Tuning a minibinder against a YhbY family protein

The target was a putative RNA-binding protein of the YhbY family, from Rhodocyclaceae.

Target sequence: MLDITSEQRRALRARAHGLNPVVSIAQNGLSESVMREIARSLDSHELIKIRVYNDLREEREAYLKAICDQLDAAPVQHIGKLLVVWRPATEETAPTKARPAARRARAEPRRSKRSFQN

Starting minibinder, 74 residues: SAAETIAEVFRKNGVDEDMIEEVYDFELEVRKGQYGEPGLTNGEIMLKWLKSDYPDVYEILKNNPEKAKEIAQQ

The two are predicted to dock like this:
């Protein structure tokens, strides 16, 4: 489970207001295929809203915990039958240096042609 | 709005501001049509949600029946 500060959580809740749900958890519950769909959605959007078709708050809370534990996501909000989760893009902890610098243009080769005879 | 009436009562009764913020967040989802039920006003939907998900703070509204009626009409 990804830990975030209260300040981060508040900012993420504010961002989530405009989101529509992109994944649903139906009566079959939190299956492996649903979990994979959630993981893909987090890879694409980082912050997602999930619709849950379960009337029991405690069961919806268990889904939120399972999602965040398994996917290393942060629980942002549980509002009614919606869950909001966040996982920043899976960039490695340290950026891997590709090359020290994309080579800028090298020193120019010698001036091309200077003298042609006609 | 129903969230404003709920927030008024909750603040007078010392309910945490995080809970009040969630009440406003839920109203936004109700207004988007996420929780529509036949024959219920938006306020009635919000009361059902509080009764189901937050029974402790819902009791505050039960102890304020005039405000609960006002909420249900919105």
């Amino acid at each position: 489970m990804l830990d975030i500060t209260s300040e981060q959580r508040r900012a993420l809740r504010a961002r989530a207001h405009g989101l529509n749900p992109v994944v649903s958890i139906a009566q079959n519950g939190l299956s492996e295929s649903v979990m994979r769909e959630i993981a893909r959605s987090l890879d694409s959007h980082e912050l997602i809203k999930i619709r849950v078709y379960n009337d029991l708050r405690e069961e919806r809370e268990a889904y939120l915990k399972a999602i965040c534990d398994q996917l290393d996501a942060a629980p942002v909000q549980h509002i009614g039958k919606l869950l909001v989760v966040w996982r920043p893009a899976t960039e490695e902890t340290a950026p891997t240096k590709a090359r020290p610098a994309a080579r800028r243009a090298r020193a120019e080769p010698r001036r091309s042609k200077r003298s042609f005879q006609n | 709005s129903a969230a404003e009436t709920i927030a008024e009562v909750f603040r007078k009764n010392g309910v945490d501001e995080d809970m009040i913020e969630e009440v406003y967040d839920f109203e936004l989802e109700v207004r988007k049509g996420q929780y529509g039920e036949p024959g219920l006003t938006n306020g009635e939907i919000m009361l059902k949600w509080l009764k189901s998900d937050y029974p402790d703070v819902y009791e505050i509204l039960k102890n304020n029946p005039e405000k609960a009626k006002e909420i249900a009409q919105q």

The site was rich in basic residues: R13, R57 and R60 on helices, K49 and R51 on strands, and K81 in a loop. Alongside them, the target offered H17 in a loop and the hydrophobic strand residues I79 and L82. The binder initially met the charges with E21, E29 and D53, and the hydrophobic surface with residues including F26 and Y35.

Nothing was measured in a lab: every structure and outcome here was computed. A script built each mutant from the best design so far, the incumbent, against which it was then compared.

The first mutant carried R31E, in the binder's third helix, and was predicted to outperform the incumbent. Neither arginine nor glutamate made steady contact with the target, so contacts did not explain the gain. Trading a positive charge for a negative one may have suited the basic site from a distance. R31E was kept.

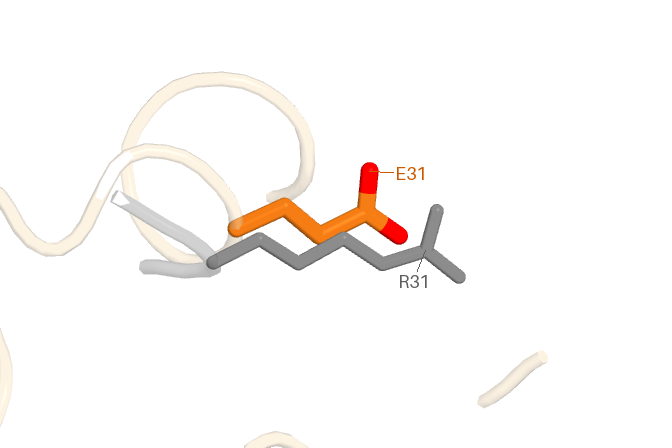
R31E, with the old side chain gray and the new one orange; target residues, blue in close-ups, are too distant to appear here. Throughout, dashed lines are the polar contacts of just the one model drawn; the description keeps to bonds found in a majority of the models.

Next came L28A in the third helix, with S52N and D53E in the fourth. Put simply, they were predicted to make the binder stick far less tightly. Alanine only grazed target H17, where leucine had packed, and binder D25 also left H17. N52 lost serine's faint contact with target D55. E53 kept a salt bridge to target R60 but not to R57. No single replacement could be blamed from this mutant alone.

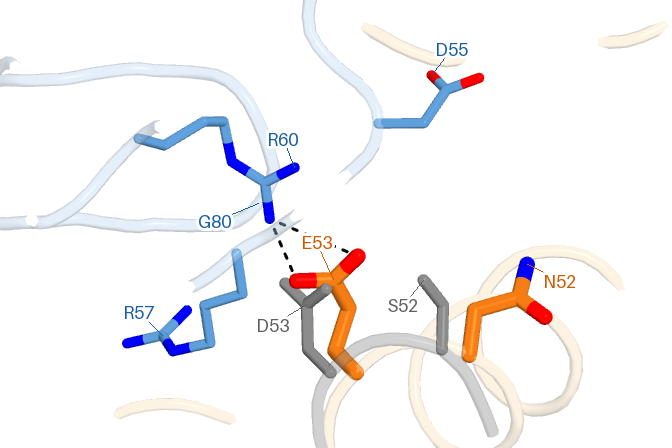
D53E and S52N beside target D55, R57, R60 and G80.

The binder bearing the loop replacements Y35L and Y54M was expected to engage the target less tightly than the incumbent. Y35 had lain against target G80, K81 and L82 and hydrogen-bonded to the backbone there, whereas leucine kept only the packing against L82. Methionine lost Y54's hydrogen bond to target R57 and hardly reached it. Neither substitute offers tyrosine's ring or hydroxyl, a plausible reason for the decline, and both were dropped.

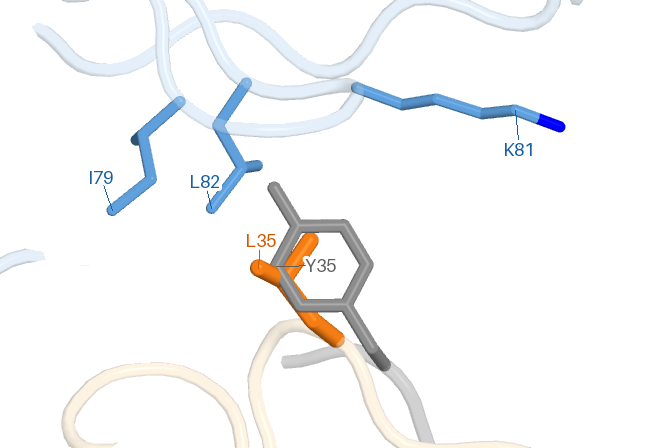
Y35L near target I79, K81 and L82, with the old binder overlaid on the new pose.

D53E was then tried alone, and its predicted binding was far worse than the incumbent's. Glutamate still formed salt bridges with target R57 and R60, but aspartate's packing against R57 disappeared, as did binder D25's against target H17. Since the charge was unchanged, the extra side-chain length probably spoiled the fit, and it may have been enough to sink the earlier triple mutant. D53 stayed.

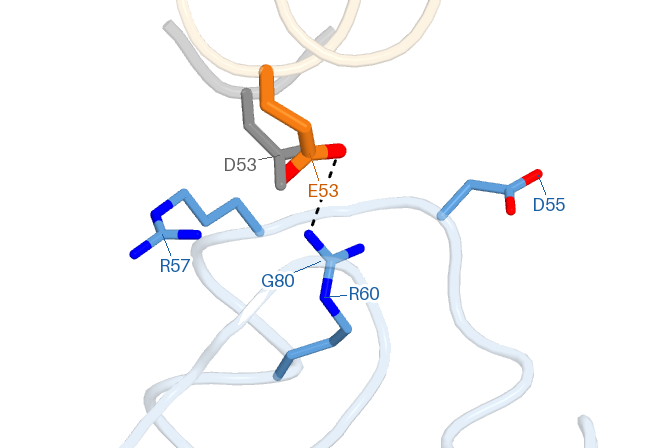
D53E among target D55, R57, R60 and G80.

With E21Q in the second helix and L28M in the third, the next mutant was predicted to roughly match the incumbent. Neutral glutamine gave up the salt bridge to target R13. Methionine rested against target H17 as leucine had, though binder D25 no longer did. That salt bridge and the D25 packing thus looked dispensable, but neither replacement was adopted.

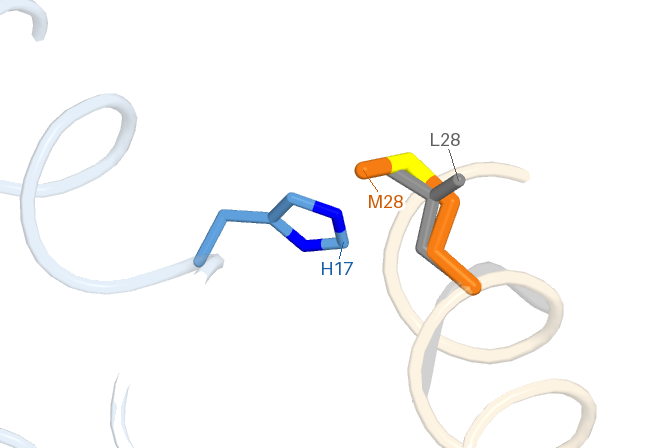
L28M next to target H17.

G33E in the third helix and P38K in a loop were together predicted to make the binder stick more tightly. Glycine had made no steady contact, while glutamate could lean on target L82. Position 38 stayed clear of the target. Binder E29 gained a hydrogen bond to target H17, while binder D25 and Q34 lost theirs to target Q77 and R51. The new packing may have helped, though its effect was not isolated. Both replacements were carried forward.

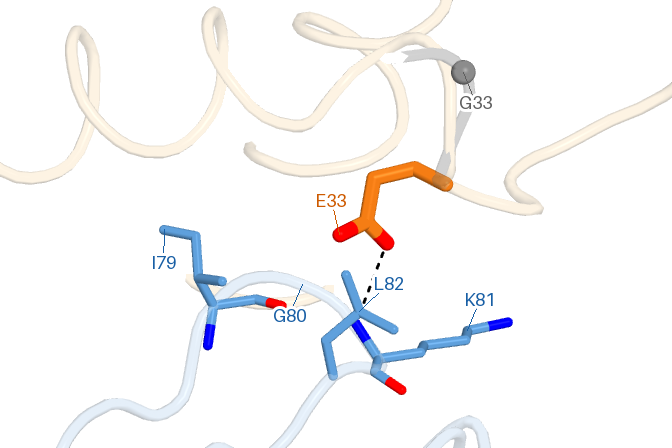
G33E near target I79, G80, K81 and L82, with the old binder overlaid on the new pose.

The binder bearing E21S and E29K, in the second and third helices, was predicted to engage far less tightly than the incumbent. E21 had paired with target R13, and E29 with target K49 and H17. The mutant could not be placed reliably, so its contacts were unknown, but putting lysine opposite K49 plausibly turned attraction into repulsion. It was discarded.

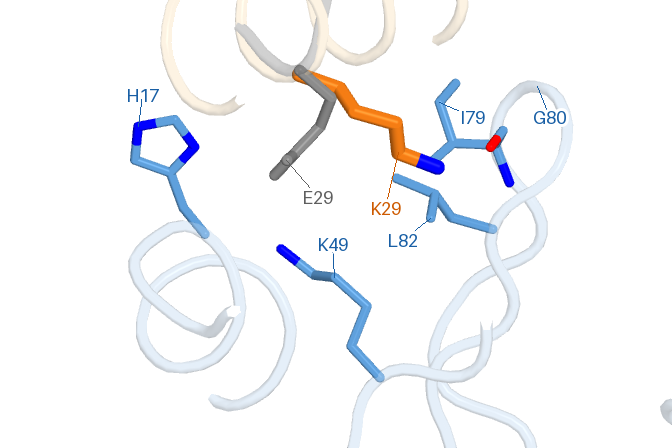
E29K overlaid on the earlier design's pose, with target H17, K49, I79, G80 and L82.

Another mutant combined L28I, N42D and V57K, in the binder's third, fourth and fifth helices, and its computed binding was better than the incumbent's. L28 had packed against target H17, yet none of the new side chains touched the target steadily. Instead, the binder shifted. Its E29 let go of target H17 and K49, and its loop residue E27 took over, packing against H17, forming a salt bridge with K49 and hydrogen-bonding to the backbone of target G18. The gain may have come from this new seating, though which replacement caused it was unclear. All three were kept.

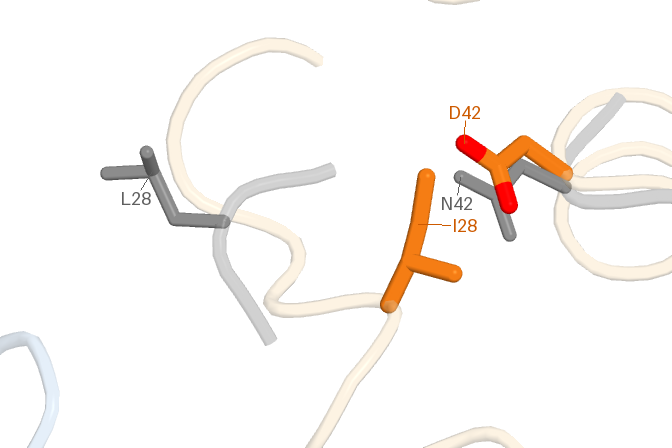
L28I and N42D, with the old binder overlaid on the new pose and no target residue close enough to draw.

With E22Y and D25E in the second helix and E33L in the third, the prediction left the incumbent the better binder by far. Y22 traded packing against target I79 for a hydrogen bond to the H78 backbone, and E25 reached target R13 and Q77. However, E33 had by now acquired a salt bridge to target R51 and a hydrogen bond to target Y53, which leucine could not supply. The binder also moved, losing its E27 contacts. The new bonds apparently did not compensate, and the mutant was dropped.

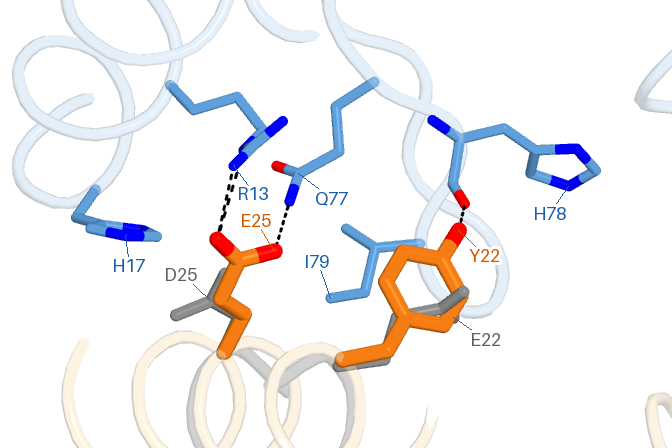
D25E and E22Y with target R13, H17, Q77, H78 and I79.

E31V and Q34V, both in the third helix, were predicted to make the binder stick far less tightly. In the incumbent, E31 now lay against target G80 and L82 and hydrogen-bonded to the K81 backbone. Q34 nestled among target R51, Y53 and K81, with hydrogen bonds to R51 and the V52 backbone. No reliable pose emerged for the mutant, perhaps because valine's short side chain cannot make such bonds. Neither replacement was retained.

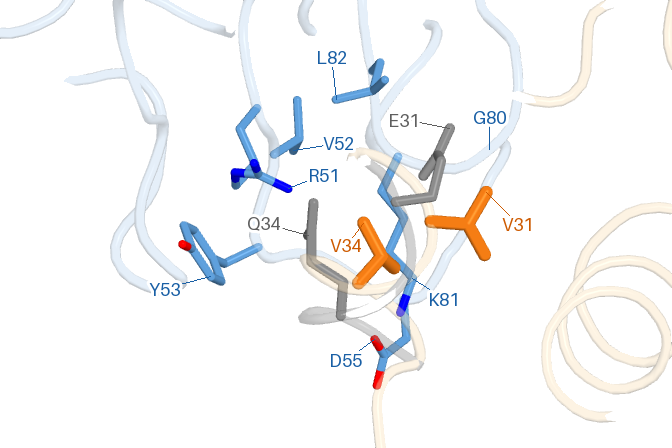
Q34V and E31V overlaid on the earlier design's pose, near target R51, V52, Y53, G80, K81 and L82.

The binder bearing E21Q and E33D was expected to engage the target about as tightly as the incumbent. Q21 again lost the salt bridge to target R13, and the shorter D33 no longer reached target R51 or Y53, while binder Y54 gained packing against target R57. E33's direct contacts therefore seemed optional, at least with a negative charge still there. The incumbent stayed.

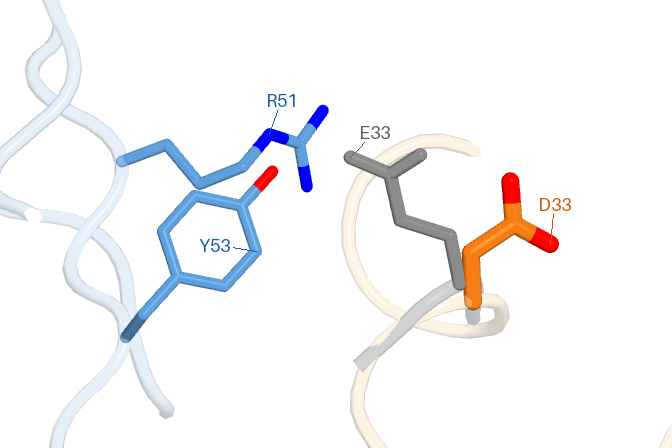
E33D beside target R51 and Y53.

For D53Q and Y54E, where the fourth helix met a loop, the computed verdict was far worse than for the incumbent. D53's packing against target R57 and salt bridge to R60 gave way to hydrogen bonds with R60 and the target's D55 backbone. E54, like the tyrosine, only brushed R57, and binder Q34 lost some of its hold on target R51 and K81. Losing aspartate's fit was a plausible cause, though Y54E could have contributed. Both were rejected.

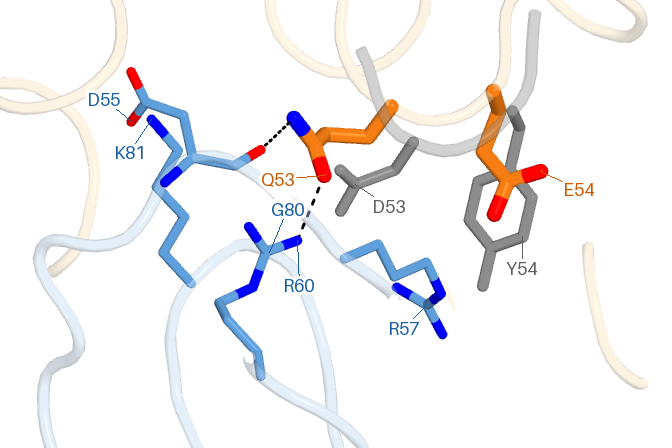
D53Q and Y54E with target D55, R57, R60, G80 and K81.

With E33H and Q34D in the third helix, the mutant was predicted to fall far behind the incumbent. Histidine left target R51 and Y53 and merely skimmed N20, while aspartate kept none of glutamine's contacts. The binder shifted and its E27 disengaged. A negative charge at position 34 seemed no substitute for glutamine's reach and ability to donate hydrogen bonds, even near an arginine. The pair was dropped.

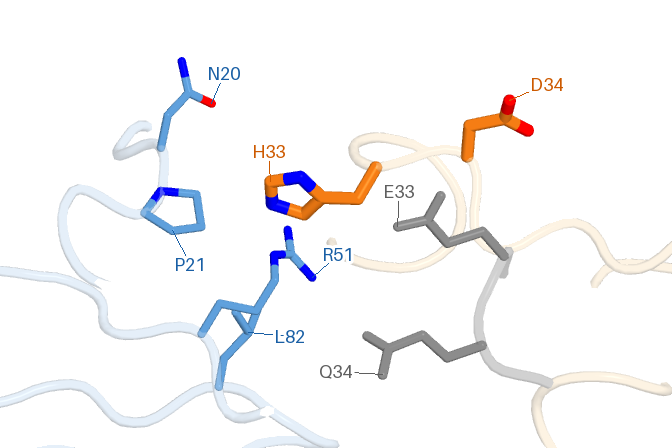
Q34D and E33H near target N20, P21, R51 and L82, with the old binder overlaid on the new pose.

F26L changed the loop after the second helix. Put simply, it was predicted to make the binder stick far less tightly. Phenylalanine had covered target I79 and G80, whereas leucine reached only I79. The pose changed, with binder D25 gaining bonds to target H17 and Q77 while binder E27 lost its partners. Glycine leaves its backbone exposed, and a flat ring lying there probably helped seat the binder. F26 stayed.

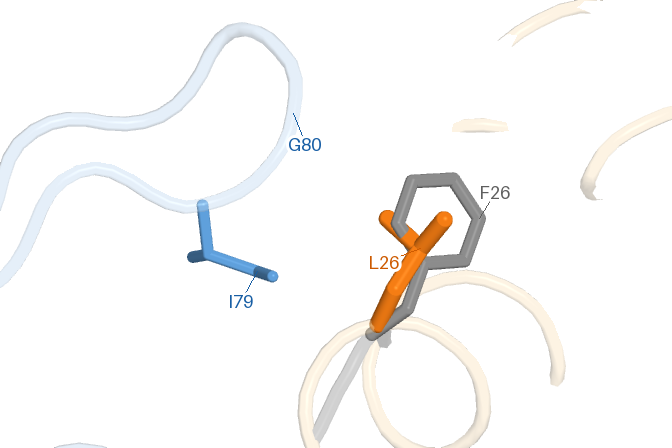
F26L beside target I79 and G80.

The binder bearing E31D, E33L and Q34L was modelled as engaging far less tightly than the incumbent. D31 kept the charge but lost contact with target G80, K81 and L82, suggesting that length mattered. L33 scarcely met target R51, and L34 packed against it without hydrogen bonds. As the binder moved, its E29 replaced E27 at target K49. These effects could not be separated, and nothing was kept.

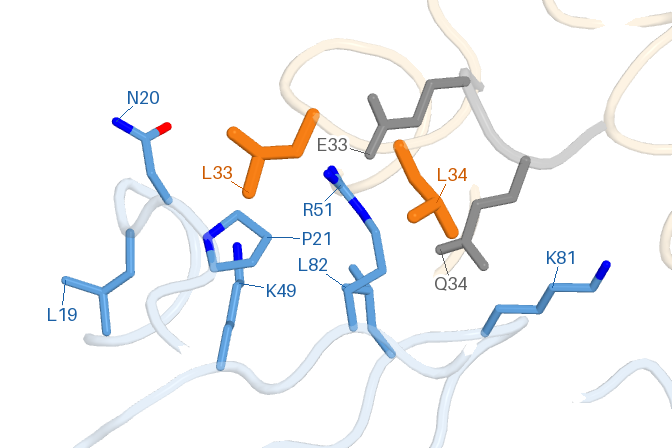
Q34L and E33L near target P21, K49, R51, K81 and L82, with the old binder overlaid on the new pose.

Set against the incumbent, the mutant with E33H and Q34Y came out far worse in predicted binding. Histidine left target R51 and Y53 for P21 and L82, and tyrosine replaced glutamine's network with a hydrogen bond to the target's K81 backbone. Both rings found partners, but their bulk may have forced the accompanying shift, which detached binder E27. The incumbent stood.

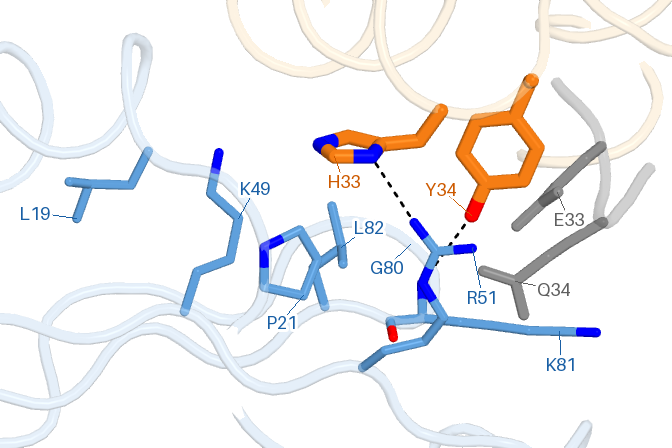
E33H and Q34Y near target P21, R51, K81 and L82, with the old binder overlaid on the new pose.

With E27R, E33L and Q34V, the prediction made the incumbent much the better binder. R27 lost glutamate's contacts with target H17, G18 and K49, plausibly repelled by the lysine. L33 made no steady contact, and V34 touched only target L82. The binder shifted, pulling its V30 away from target P21, R51 and L82. Any of the replacements could have contributed, and all were discarded.

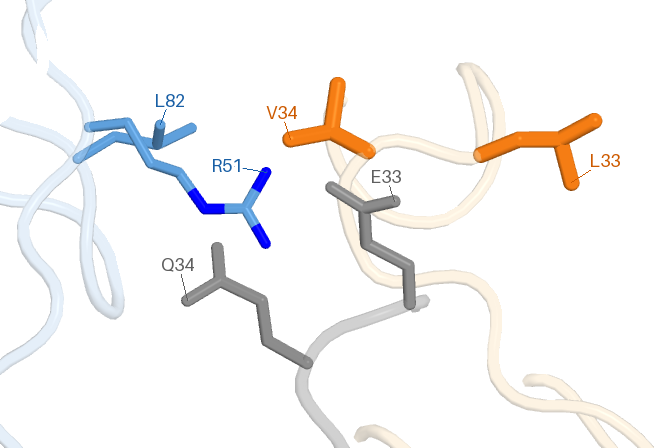
Q34V and E33L near target R51 and L82, with the old binder overlaid on the new pose.

E31R, which restored the starting residue, was predicted to make the binder stick far less tightly. Arginine kept none of glutamate's contacts with target G80, K81 and L82, and the binder moved, again releasing its E27. A position with no steady contact at the outset had apparently become central to the new pose. E31 was retained.

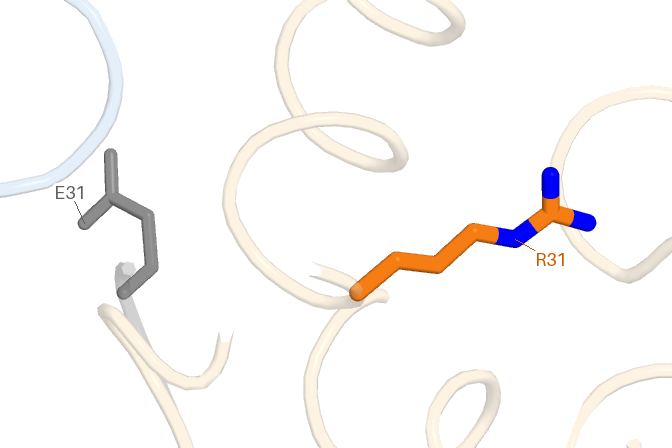
E31R, with the old binder overlaid on the new pose and no target residue close enough to draw.

The best design overall carried L28I, R31E, G33E, P38K, N42D and V57K. It had a confidently modelled interface and was predicted to bind far better than the start.

Final sequence: SAAETIAEVFRKNGVDEDMIEEVYDFEIEVEKEQYGEKGLTDGEIMLKWLKSDYPDKYEILKNNPEKAKEIAQQ

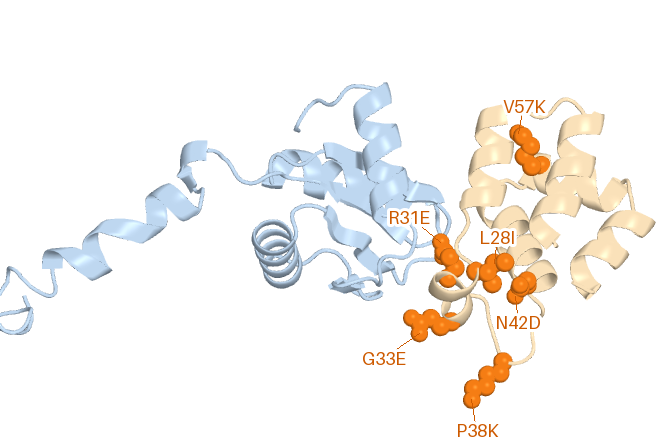
The final complex, with the target pale blue, the binder pale orange and side chains that differ from the start as orange spheres.

For this target, the predictions favored acidic side chains of particular lengths, supported by aromatic packing. The clearest evidence came from single replacements in the binder: glutamate was preferred at 31, beside the target's K81 backbone, aspartate at 53, against target R57 and R60, and phenylalanine at 26, across target I79 and G80. Combined replacements also pointed to glutamine at 34, beside target R51, and glutamate at 27, whose contacts with target H17, G18 and K49 vanished in many poorer mutants. The binder's tyrosines at 35 and 54 were better kept than replaced as a pair. There was more freedom at 21, which tolerated glutamine, and at 33, where either acid served.

The predictions argued against positive charge at binder position 31, and probably at 27 and 29, against lengthening D53 or removing the F26 ring, and, less directly, against hydrophobic, aromatic or acidic substitutes for Q34. Once the binder had settled with E27 at target K49, every mutant that shifted it from that pose was predicted to bind far worse, whatever new contacts it made.